The target is a SpoIIAA-like protein from Comamonas; the sequence shown may be one domain of it.

Target sequence: MTCDLQRWPLVRSVYDQAMDLQHYSSQLDNWALWLARKEPFALLRIYRSAAALQHPEGSAPLAKAWLQNTVPRLKGAVMAMATVVPASEYETLKQFPAGKLLGINAELFVEEAEAMDWLTAQMAAYAAQH

Starting antibody Fv, heavy chain (HC) and light chain (LC), each numbered sequentially along the chain: VH: QVQLTESGPGLVAPSQSLSITCTVSGFSLTDYNVHWVRQPPGKGLEWLVVIFSDGYTKYNSALKSRLSISKDNSKSQVFLKMNSLQTDDTAMYYCARLGASGYWGQGTTLTVSS VL: DIELTQSPATLSVTPGDSVSLSCRASQSVNNRLHWYQQKSHESPRLLIKYASILMSGIPSRFSGSGSGTDFTLSINSVETEDFGMYFCQQNYDLKATFGGGTKLEIK

Structure prediction before any mutation:
Amino acid sequence: MTCDLQRWPLVRSVYDQAMDLQHYSSQLDNWALWLARKEPFALLRIYRSAAALQHPEGSAPLAKAWLQNTVPRLKGAVMAMATVVPASEYETLKQFPAGKLLGINAELFVEEAEAMDWLTAQMAAYAAQH
Amino acid sequence: QVQLTESGPGLVAPSQSLSITCTVSGFSLTDYNVHWVRQPPGKGLEWLVVIFSDGYTKYNSALKSRLSISKDNSKSQVFLKMNSLQTDDTAMYYCARLGASGYWGQGTTLTVSS
Amino acid sequence: DIELTQSPATLSVTPGDSVSLSCRASQSVNNRLHWYQQKSHESPRLLIKYASILMSGIPSRFSGSGSGTDFTLSINSVETEDFGMYFCQQNYDLKATFGGGTKLEIK
């Protein structure tokens, strides 16, 4: 897992392998760091394998606590979120849209270039409104 | 510069098979998905199939039993095969990179005639 | 499978008229709906992506709107170079389904 902040307000995170519970908790904690900047940001999340999408055993209580604490803080903080997944996982994940769950502008992709193009357009639209 | 170039047989008899090659340059097939789209003379665009950068595929449901797609990443080539050709398979055949961009080949004409 | 229905099939107008072309999806495609123009003997040209985002180099008289199942391409003050075929295309299910097209013709 790598997280690139060099192009802030664009945050790029890459997930190659299944996470254990410690790494899963760390990825959730990254949101607090981004929100602490008090600047709107855009998120590009790239999952390169089906294993990287799996939640580790014991993660459900952490995910629930994170949602309760974090979702109220996302409105106005997240310009947009693009998520790139393996093509084989797309139809399943599309049934659980992260945008509705988190209350943010989000889309699901299978090609990083398409996700980045969409995200760039959303960032430009956000800048024009603010 | 992104280019896609189709090459195919031009004329094929009914009941035979089509094989068309799309040769790409200016990008890697490991980074981008490639689609095949056809257009019968005077008619609209019909999507056929996609091969994704990771090798996963999706097919037009109505044509799935007659279509196959494959690629050779090292040769920058995508291959389309269609079996059991009929005269109504006569069309211009395009390969295209659709997603974030609209890069199309010039197309290659297939005529299915006895 | 997702189907796209375009209407009208043909739209006859005088240059300077403003027009709207309709595309309806059989189920929601969110904003994953794109518009292409095709002139005789040419490959299709992408005009609008994600329902409303104009491609670089496309004149500002073109605009797109809609989400879910109902989408509109609008052309304010049609110019002579705008005549041709217009297709909508969706990729919400990772297929590149096209609508049947609307022919924009003079008069």

The structures are models, and the effects of the edits are calculated from interface scores; nothing here has been measured in the lab.

## Trial 1: HC D31P / LC Y92S

This candidate pairs HC D31P with LC Y92S, and it is a poorer predicted binder than the parent sequence, which stays as the starting Fv. In CDR-L3, Y92 H-bonds through its backbone to the target's Y90 and K94, while its ring lies against K94. S92 keeps both backbone H-bonds but loses the packing. In CDR-H1, residue 31 has only a slight contact with the target's E111, as D or as P. Elsewhere, HC A100 loses its packing on E114. A likely cost is the missing aromatic ring over K94, though the two edits are not separated.

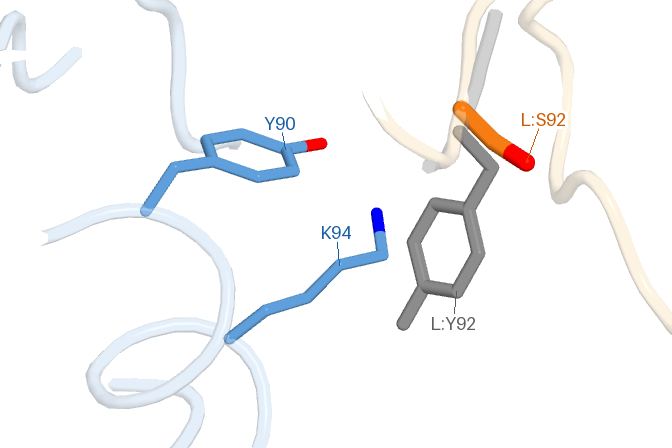
LC Y92S beside the target's Y90 and K94, with the old side chain in gray, the new one in orange and the target's residues in blue. Throughout, dashed lines are the polar contacts of just the one model drawn; some don't hold up in repeat predictions, and the text doesn't count them.

## Trial 2: HC G99S / LC L94K

The edits are HC G99S and LC L94K. Predicted affinity falls, so neither is kept. L94, in CDR-L3, packs on the target's Y90 and V110. K94 holds that packing and adds a salt bridge with the target's E114. At the same time, LC R32 loses its own salt bridge with E114, and HC A100 no longer packs there. S99, in CDR-H3, touches E114 as lightly as G99 does. The new lysine may simply replace one charge pair with another, leaving little net gain.

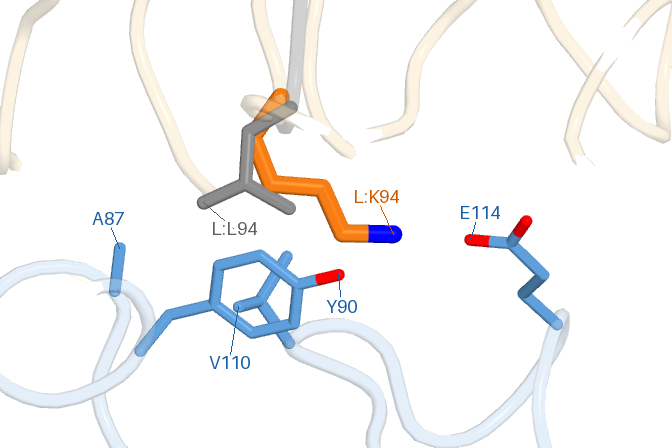
LC L94K with the target's A87, Y90, V110 and E114.

## Trial 3: HC F52L / LC I53T

With HC F52L and LC I53T together, the candidate scores above the parent sequence and becomes the new parent, so both edits carry forward. Both sites lose contact. In CDR-H2, F52 packs on the target's A87 and V110, whereas L52 only grazes them. In CDR-L2, I53 packs on A121, and T53 makes a lighter contact. HC Y32 also loses its packing on E111, and HC Y56 its packing on S88. LC Y50 exchanges an H-bond to E114 for an H-bond to D117 and packing on it. The contacts do not clearly explain the gain.

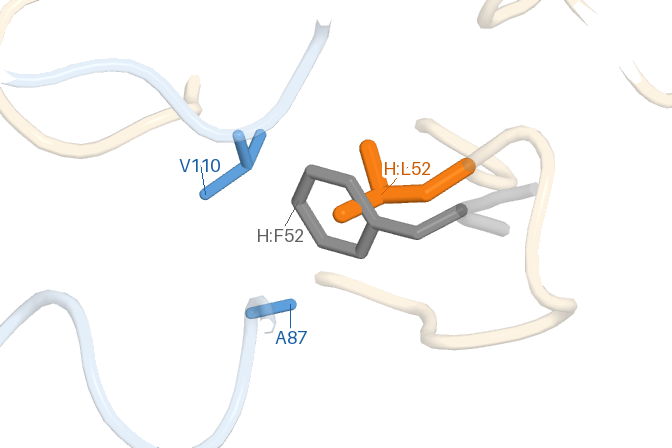
HC F52L with the target's A87 and V110.

## Trial 4: HC L52Y / LC L94A

This candidate puts an aromatic residue back at HC 52 with L52Y and shortens LC 94 with L94A. It scores far below the parent sequence, which is unchanged. Y52 does pack on the target's A87 and V110, HC Y56 regains S88, and HC N33 packs on E111. On the light chain, A94 loses L94's packing on Y90 and V110 and gains a backbone H-bond to E91. HC K58 also loses its salt bridge with E91. The small alanine probably leaves too little hydrophobic surface against Y90 and V110, but the share of each edit is unknown.

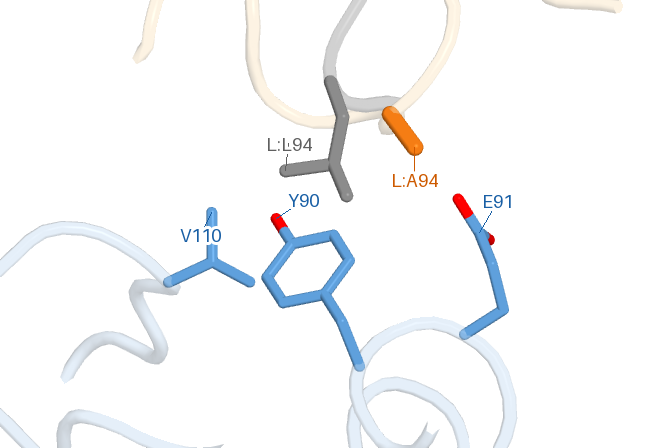
LC L94A with the target's Y90, E91 and V110.

## Trial 5: LC R32K / LC D93K

Here two light-chain residues become lysine, R32K in CDR-L1 and D93K in CDR-L3, and predicted affinity falls steeply. The parent sequence stands. R32 forms salt bridges with the target's E107 and E114, H-bonds to the backbone of L108 and packs on E107 and F109. K32 keeps the packing and the L108 H-bond and gains an H-bond to Y90, but it loses both salt bridges and sits near the target's K94, a like charge. Residue 93 has only slight contacts either way. HC K58 loses its salt bridge with E91, and LC Y50 its H-bond to D117. The lost charge pairs are a reasonable explanation for the drop.

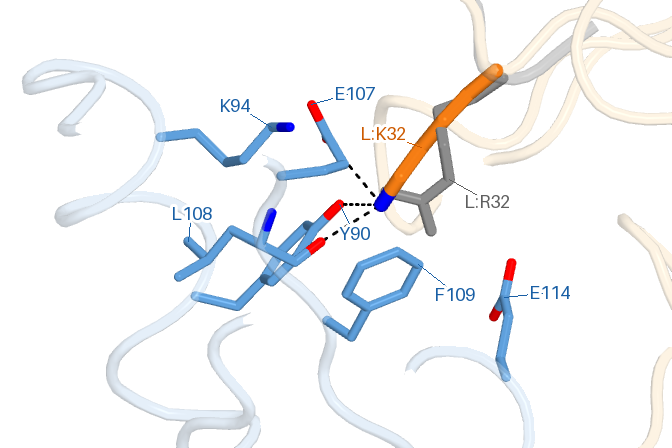
LC R32K with the target's Y90, K94, E107, L108, F109 and E114.

## Trial 6: LC N91K / LC Y92L

N91K and Y92L change neighboring residues in CDR-L3. The result is a much poorer predicted binder, and the parent sequence is retained. In the parent, N91 H-bonds to the target's E114, while Y92 H-bonds to Y90 and K94 through its backbone and packs on K94. The model does not place this candidate reliably on the target, so its new contacts cannot be read, and the cause of the drop stays open.

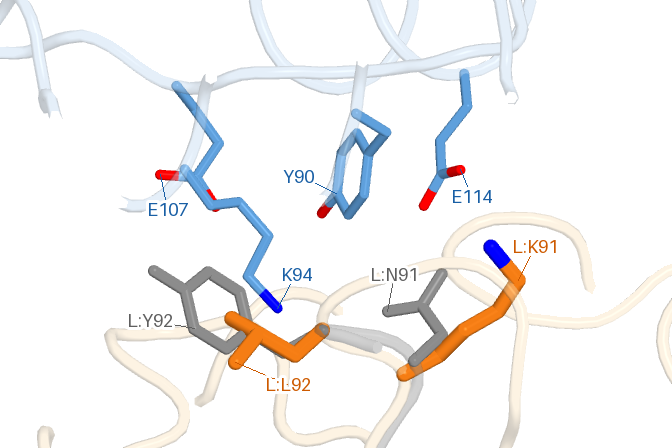
LC N91K and Y92L, laid onto the earlier design's pose, with the target's Y90, K94, E107 and E114.

## Trial 7: LC N31T / LC L94K

LC N31T joins LC L94K, this time on the newer parent. The candidate scores below that parent and is dropped. On paper it gains contacts: T31 H-bonds to the target's E107 and W118, where N31 only brushes W118 and Q122, and K94 keeps its packing on Y90 and V110 while forming salt bridges with E111 and E114. LC N30 also H-bonds to the backbone of A106. Against that, LC Y92 loses its backbone H-bond to K94, and HC N33 contacts E111 through its side chain instead of its backbone. These changes do not account for the lower prediction.

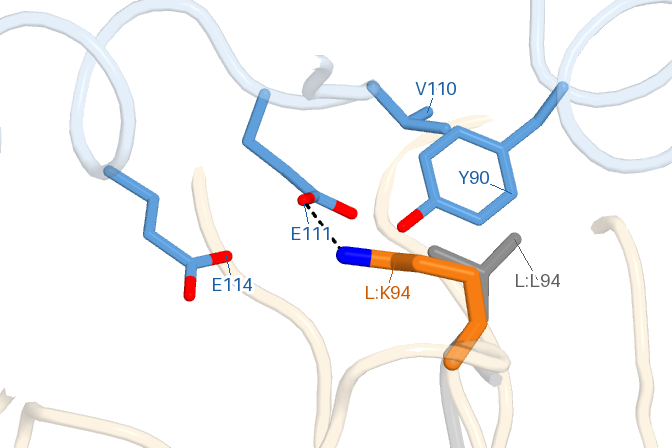
LC L94K with the target's Y90, V110, E111 and E114.

## Trial 8: HC Y56D / LC N30F

The edits are HC Y56D in CDR-H2 and LC N30F in CDR-L1. Predicted affinity drops by a large margin, and both are left out. Y56 packs on the target's A87, but D56 makes no steady contact. N30 H-bonds to E107, whereas F30 only grazes it. HC K58 loses its salt bridge with E91 as well. A short, charged aspartate is a poor substitute for an aromatic ring against alanine, and phenylalanine's side chain cannot H-bond to E107; either could contribute.

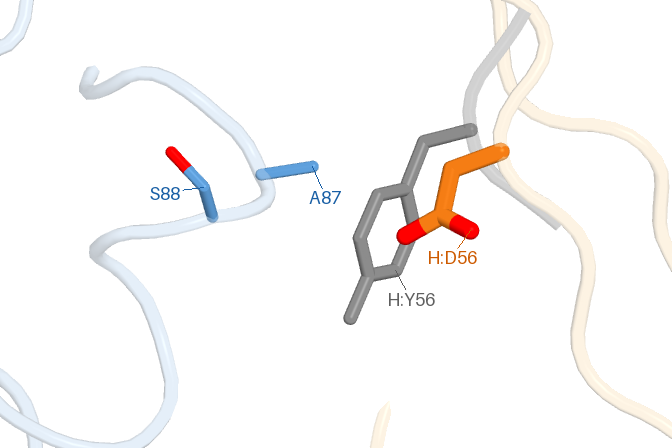
HC Y56D with the target's A87 and S88.

## Trial 9: LC N31T / LC Y92I

With N31T and Y92I on the light chain, the candidate scores level with the parent sequence, which is kept. I92 still packs on the target's K94 and keeps the backbone H-bond to Y90, though not the one to K94. T31 makes light contacts with E107 and W118, in place of N31's light contacts with W118 and Q122. LC T53 now packs on A121. Isoleucine probably offers enough bulk to cover K94 much as tyrosine does.

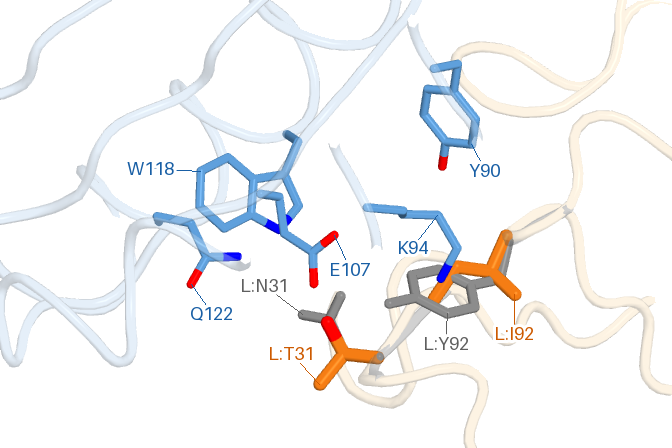
LC Y92I and N31T with the target's Y90, K94, E107, W118 and Q122.

## Trial 10: HC Y32W / LC D93A

This candidate combines HC Y32W with LC D93A and is a poorer predicted binder, so the parent sequence is unchanged. W32 packs on the target's E111 and A113, where Y32 packs on A113 alone. A93 keeps D93's faint contacts with E91 and K94. LC L94 gains a backbone H-bond to E91, but HC K58 loses its salt bridge with that same residue. Losing this charge pair may outweigh the extra packing from tryptophan.

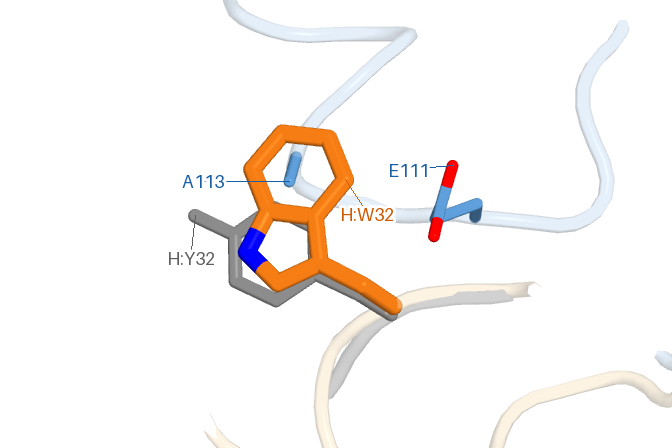
HC Y32W with the target's E111 and A113.

## Trial 11: LC N31I / LC D93Q

N31I and D93Q both replace polar or charged light-chain residues, and the candidate scores far below the parent sequence, which remains. I31 packs on the target's W118, a firmer contact than N31 makes. Q93 touches Y90, E91 and K94 only lightly. Once more LC L94 gains a backbone H-bond to E91 while HC K58 loses its salt bridge there. That loss may contribute, but the contacts do not explain so large a drop.

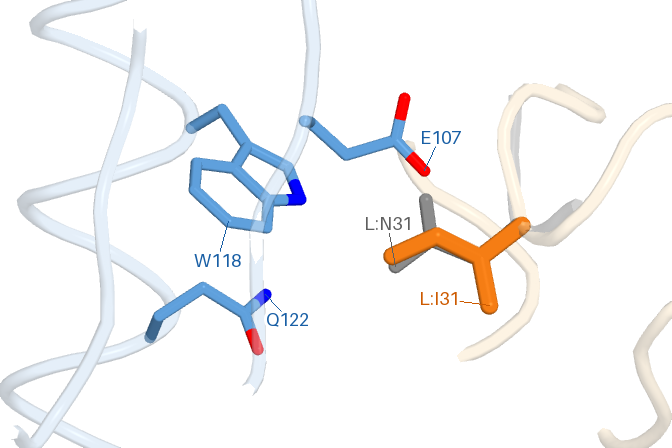
LC N31I with the target's E107, W118 and Q122.

## Trial 12: HC N33S / HC A100P

HC N33S and HC A100P together give a better predicted binder than the parent sequence. Both carry forward, alongside HC F52L and LC I53T. S33, in CDR-H1, keeps N33's backbone H-bond to the target's E111. In CDR-H3, A100 packs on D117, while P100 packs on E114. The largest change is at an unedited residue: HC S53 now packs on E111 and H-bonds to it through both backbone and side chain. These added polar contacts with an acidic residue are a plausible source of the gain, which cannot be divided between the edits.

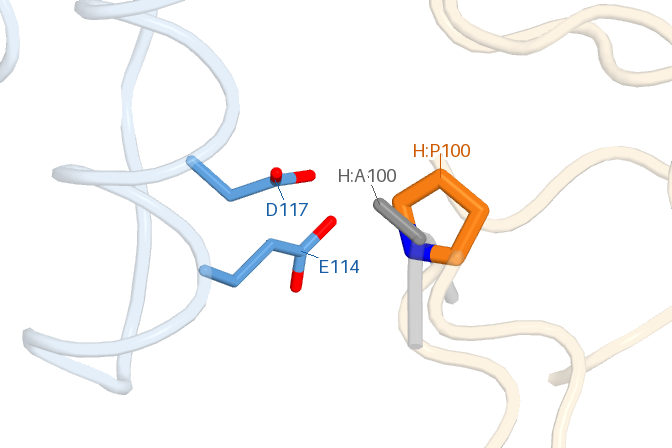
HC A100P with the target's E114 and D117.

## Trial 13: HC S33L / LC T53L

Leucine goes in at two sites, HC S33L and LC T53L, and predicted affinity falls. The parent sequence holds. L33 keeps the backbone H-bond to the target's E111 and packs on it, but HC S53 loses its own packing there. L53 makes a weaker contact with A121 than T53 does. HC K58 loses its salt bridge with E91, and LC Y50 its packing on D117, while LC D93 gains a salt bridge with the target's K94. A hydrophobic leucine is probably a poor match for the charged E111.

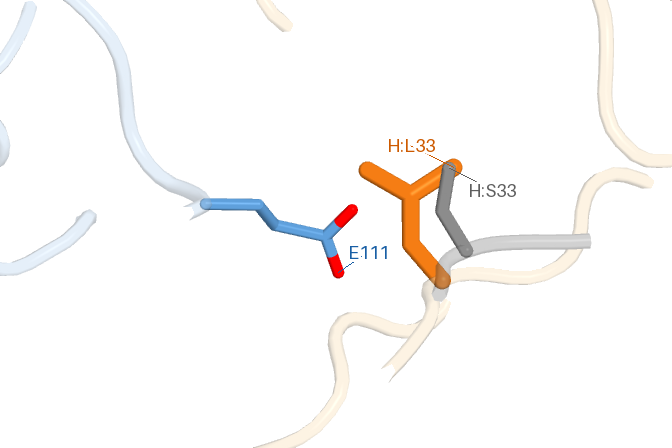
HC S33L with the target's E111.

## Trial 14: HC G99S / HC S101G

The edits G99S and S101G both fall in CDR-H3. The candidate scores above the parent sequence and replaces it, carrying both edits forward. S99 H-bonds to the target's E114 and packs on it, where G99 has only a slight contact. Residue 101 makes no steady contact before or after. HC P100 now also packs on A113 and D117, while LC Y50 loses an H-bond to the backbone of W118. The likeliest help is the serine hydroxyl meeting an acidic side chain, though a contribution from S101G cannot be excluded.

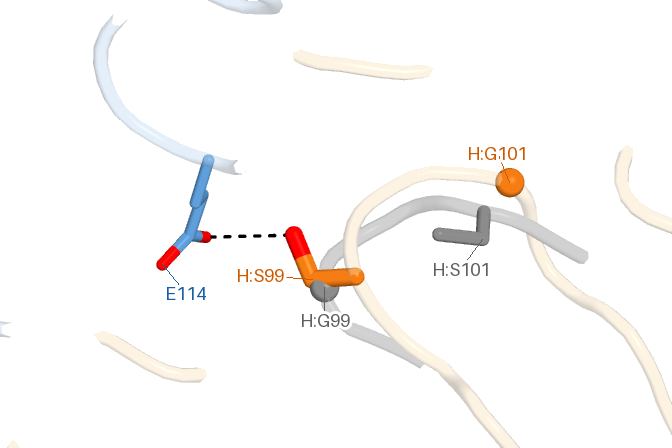
HC G99S and S101G with the target's E114.

## Trial 15: LC N30K / LC Y50G

On the light chain, N30K adds a charge and Y50G removes a side chain. This is a poorer predicted binder, and the parent sequence stays. K30 forms a salt bridge with the target's E107, replacing N30's H-bond and packing. G50 makes no steady contact, whereas Y50 H-bonds to D117 and packs on D117, W118 and A121. HC P100 also loses its packing on E114, and HC S53 its packing on E111. One new salt bridge probably does not make up for the missing tyrosine.

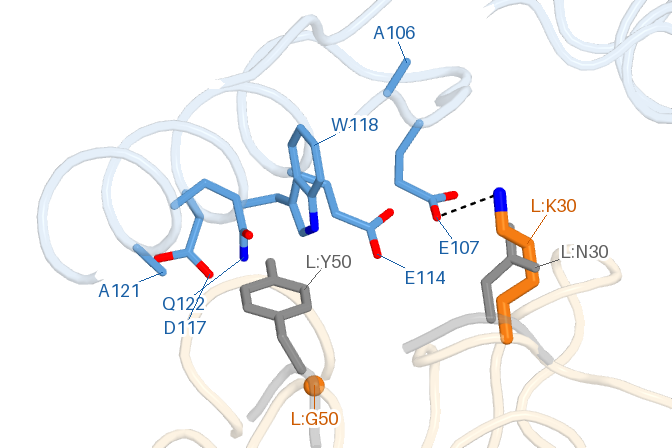
LC Y50G and N30K with the target's A106, E107, E114, D117, W118, A121 and Q122.

## The best design

The best candidate is the parent sequence set in trial 14. It carries HC N33S, F52L, G99S, A100P and S101G with LC I53T, and is predicted to bind far better than the starting Fv.

Final sequence: VH: QVQLTESGPGLVAPSQSLSITCTVSGFSLTDYSVHWVRQPPGKGLEWLVVILSDGYTKYNSALKSRLSISKDNSKSQVFLKMNSLQTDDTAMYYCARLSPGGYWGQGTTLTVSS VL: DIELTQSPATLSVTPGDSVSLSCRASQSVNNRLHWYQQKSHESPRLLIKYASTLMSGIPSRFSGSGSGTDFTLSINSVETEDFGMYFCQQNYDLKATFGGGTKLEIK

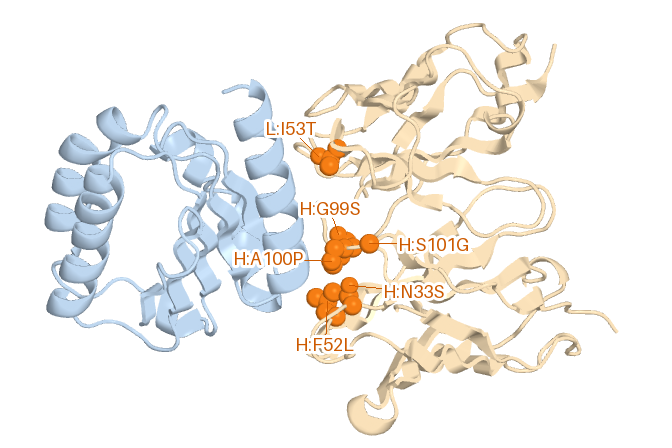
The whole final complex, target in pale blue and binder in pale orange, with the side chains that differ from the start as orange spheres.

## What this target wants from a binder

The site is rich in acidic residues, with small and hydrophobic patches between them. The predictions favor a binder that meets the acids with positive charge and small polar groups, and keeps its hydrophobic and aromatic side chains for the patches.

On the light chain, R32 is the central charge, pairing with E107 and E114; even lysine there came with a large predicted loss, although D93K was changed too. Y50 is best left as a tyrosine beside D117, W118 and A121. L94 suits Y90 and V110: alanine and lysine both came with losses, always with a partner edit. Position 92 seems to need bulk over K94, since isoleucine holds level and serine does not. D93 touches little, yet every replacement tried came with a loss, so it is safer kept.

On the heavy chain, K58 pairs with E91, and Y56 covers A87. Small polar residues fit near the acids: S33 and S53 at E111, S99 at E114. P100 packs among A113, E114 and D117. At position 52, leucine is in the best design, and the return to an aromatic came with a large loss, though never tested alone.

What to avoid is hydrophobic bulk against E111, acidic residues in place of Y56, and extra lysines added for their charge alone: a new salt bridge often appeared in candidates that still scored lower.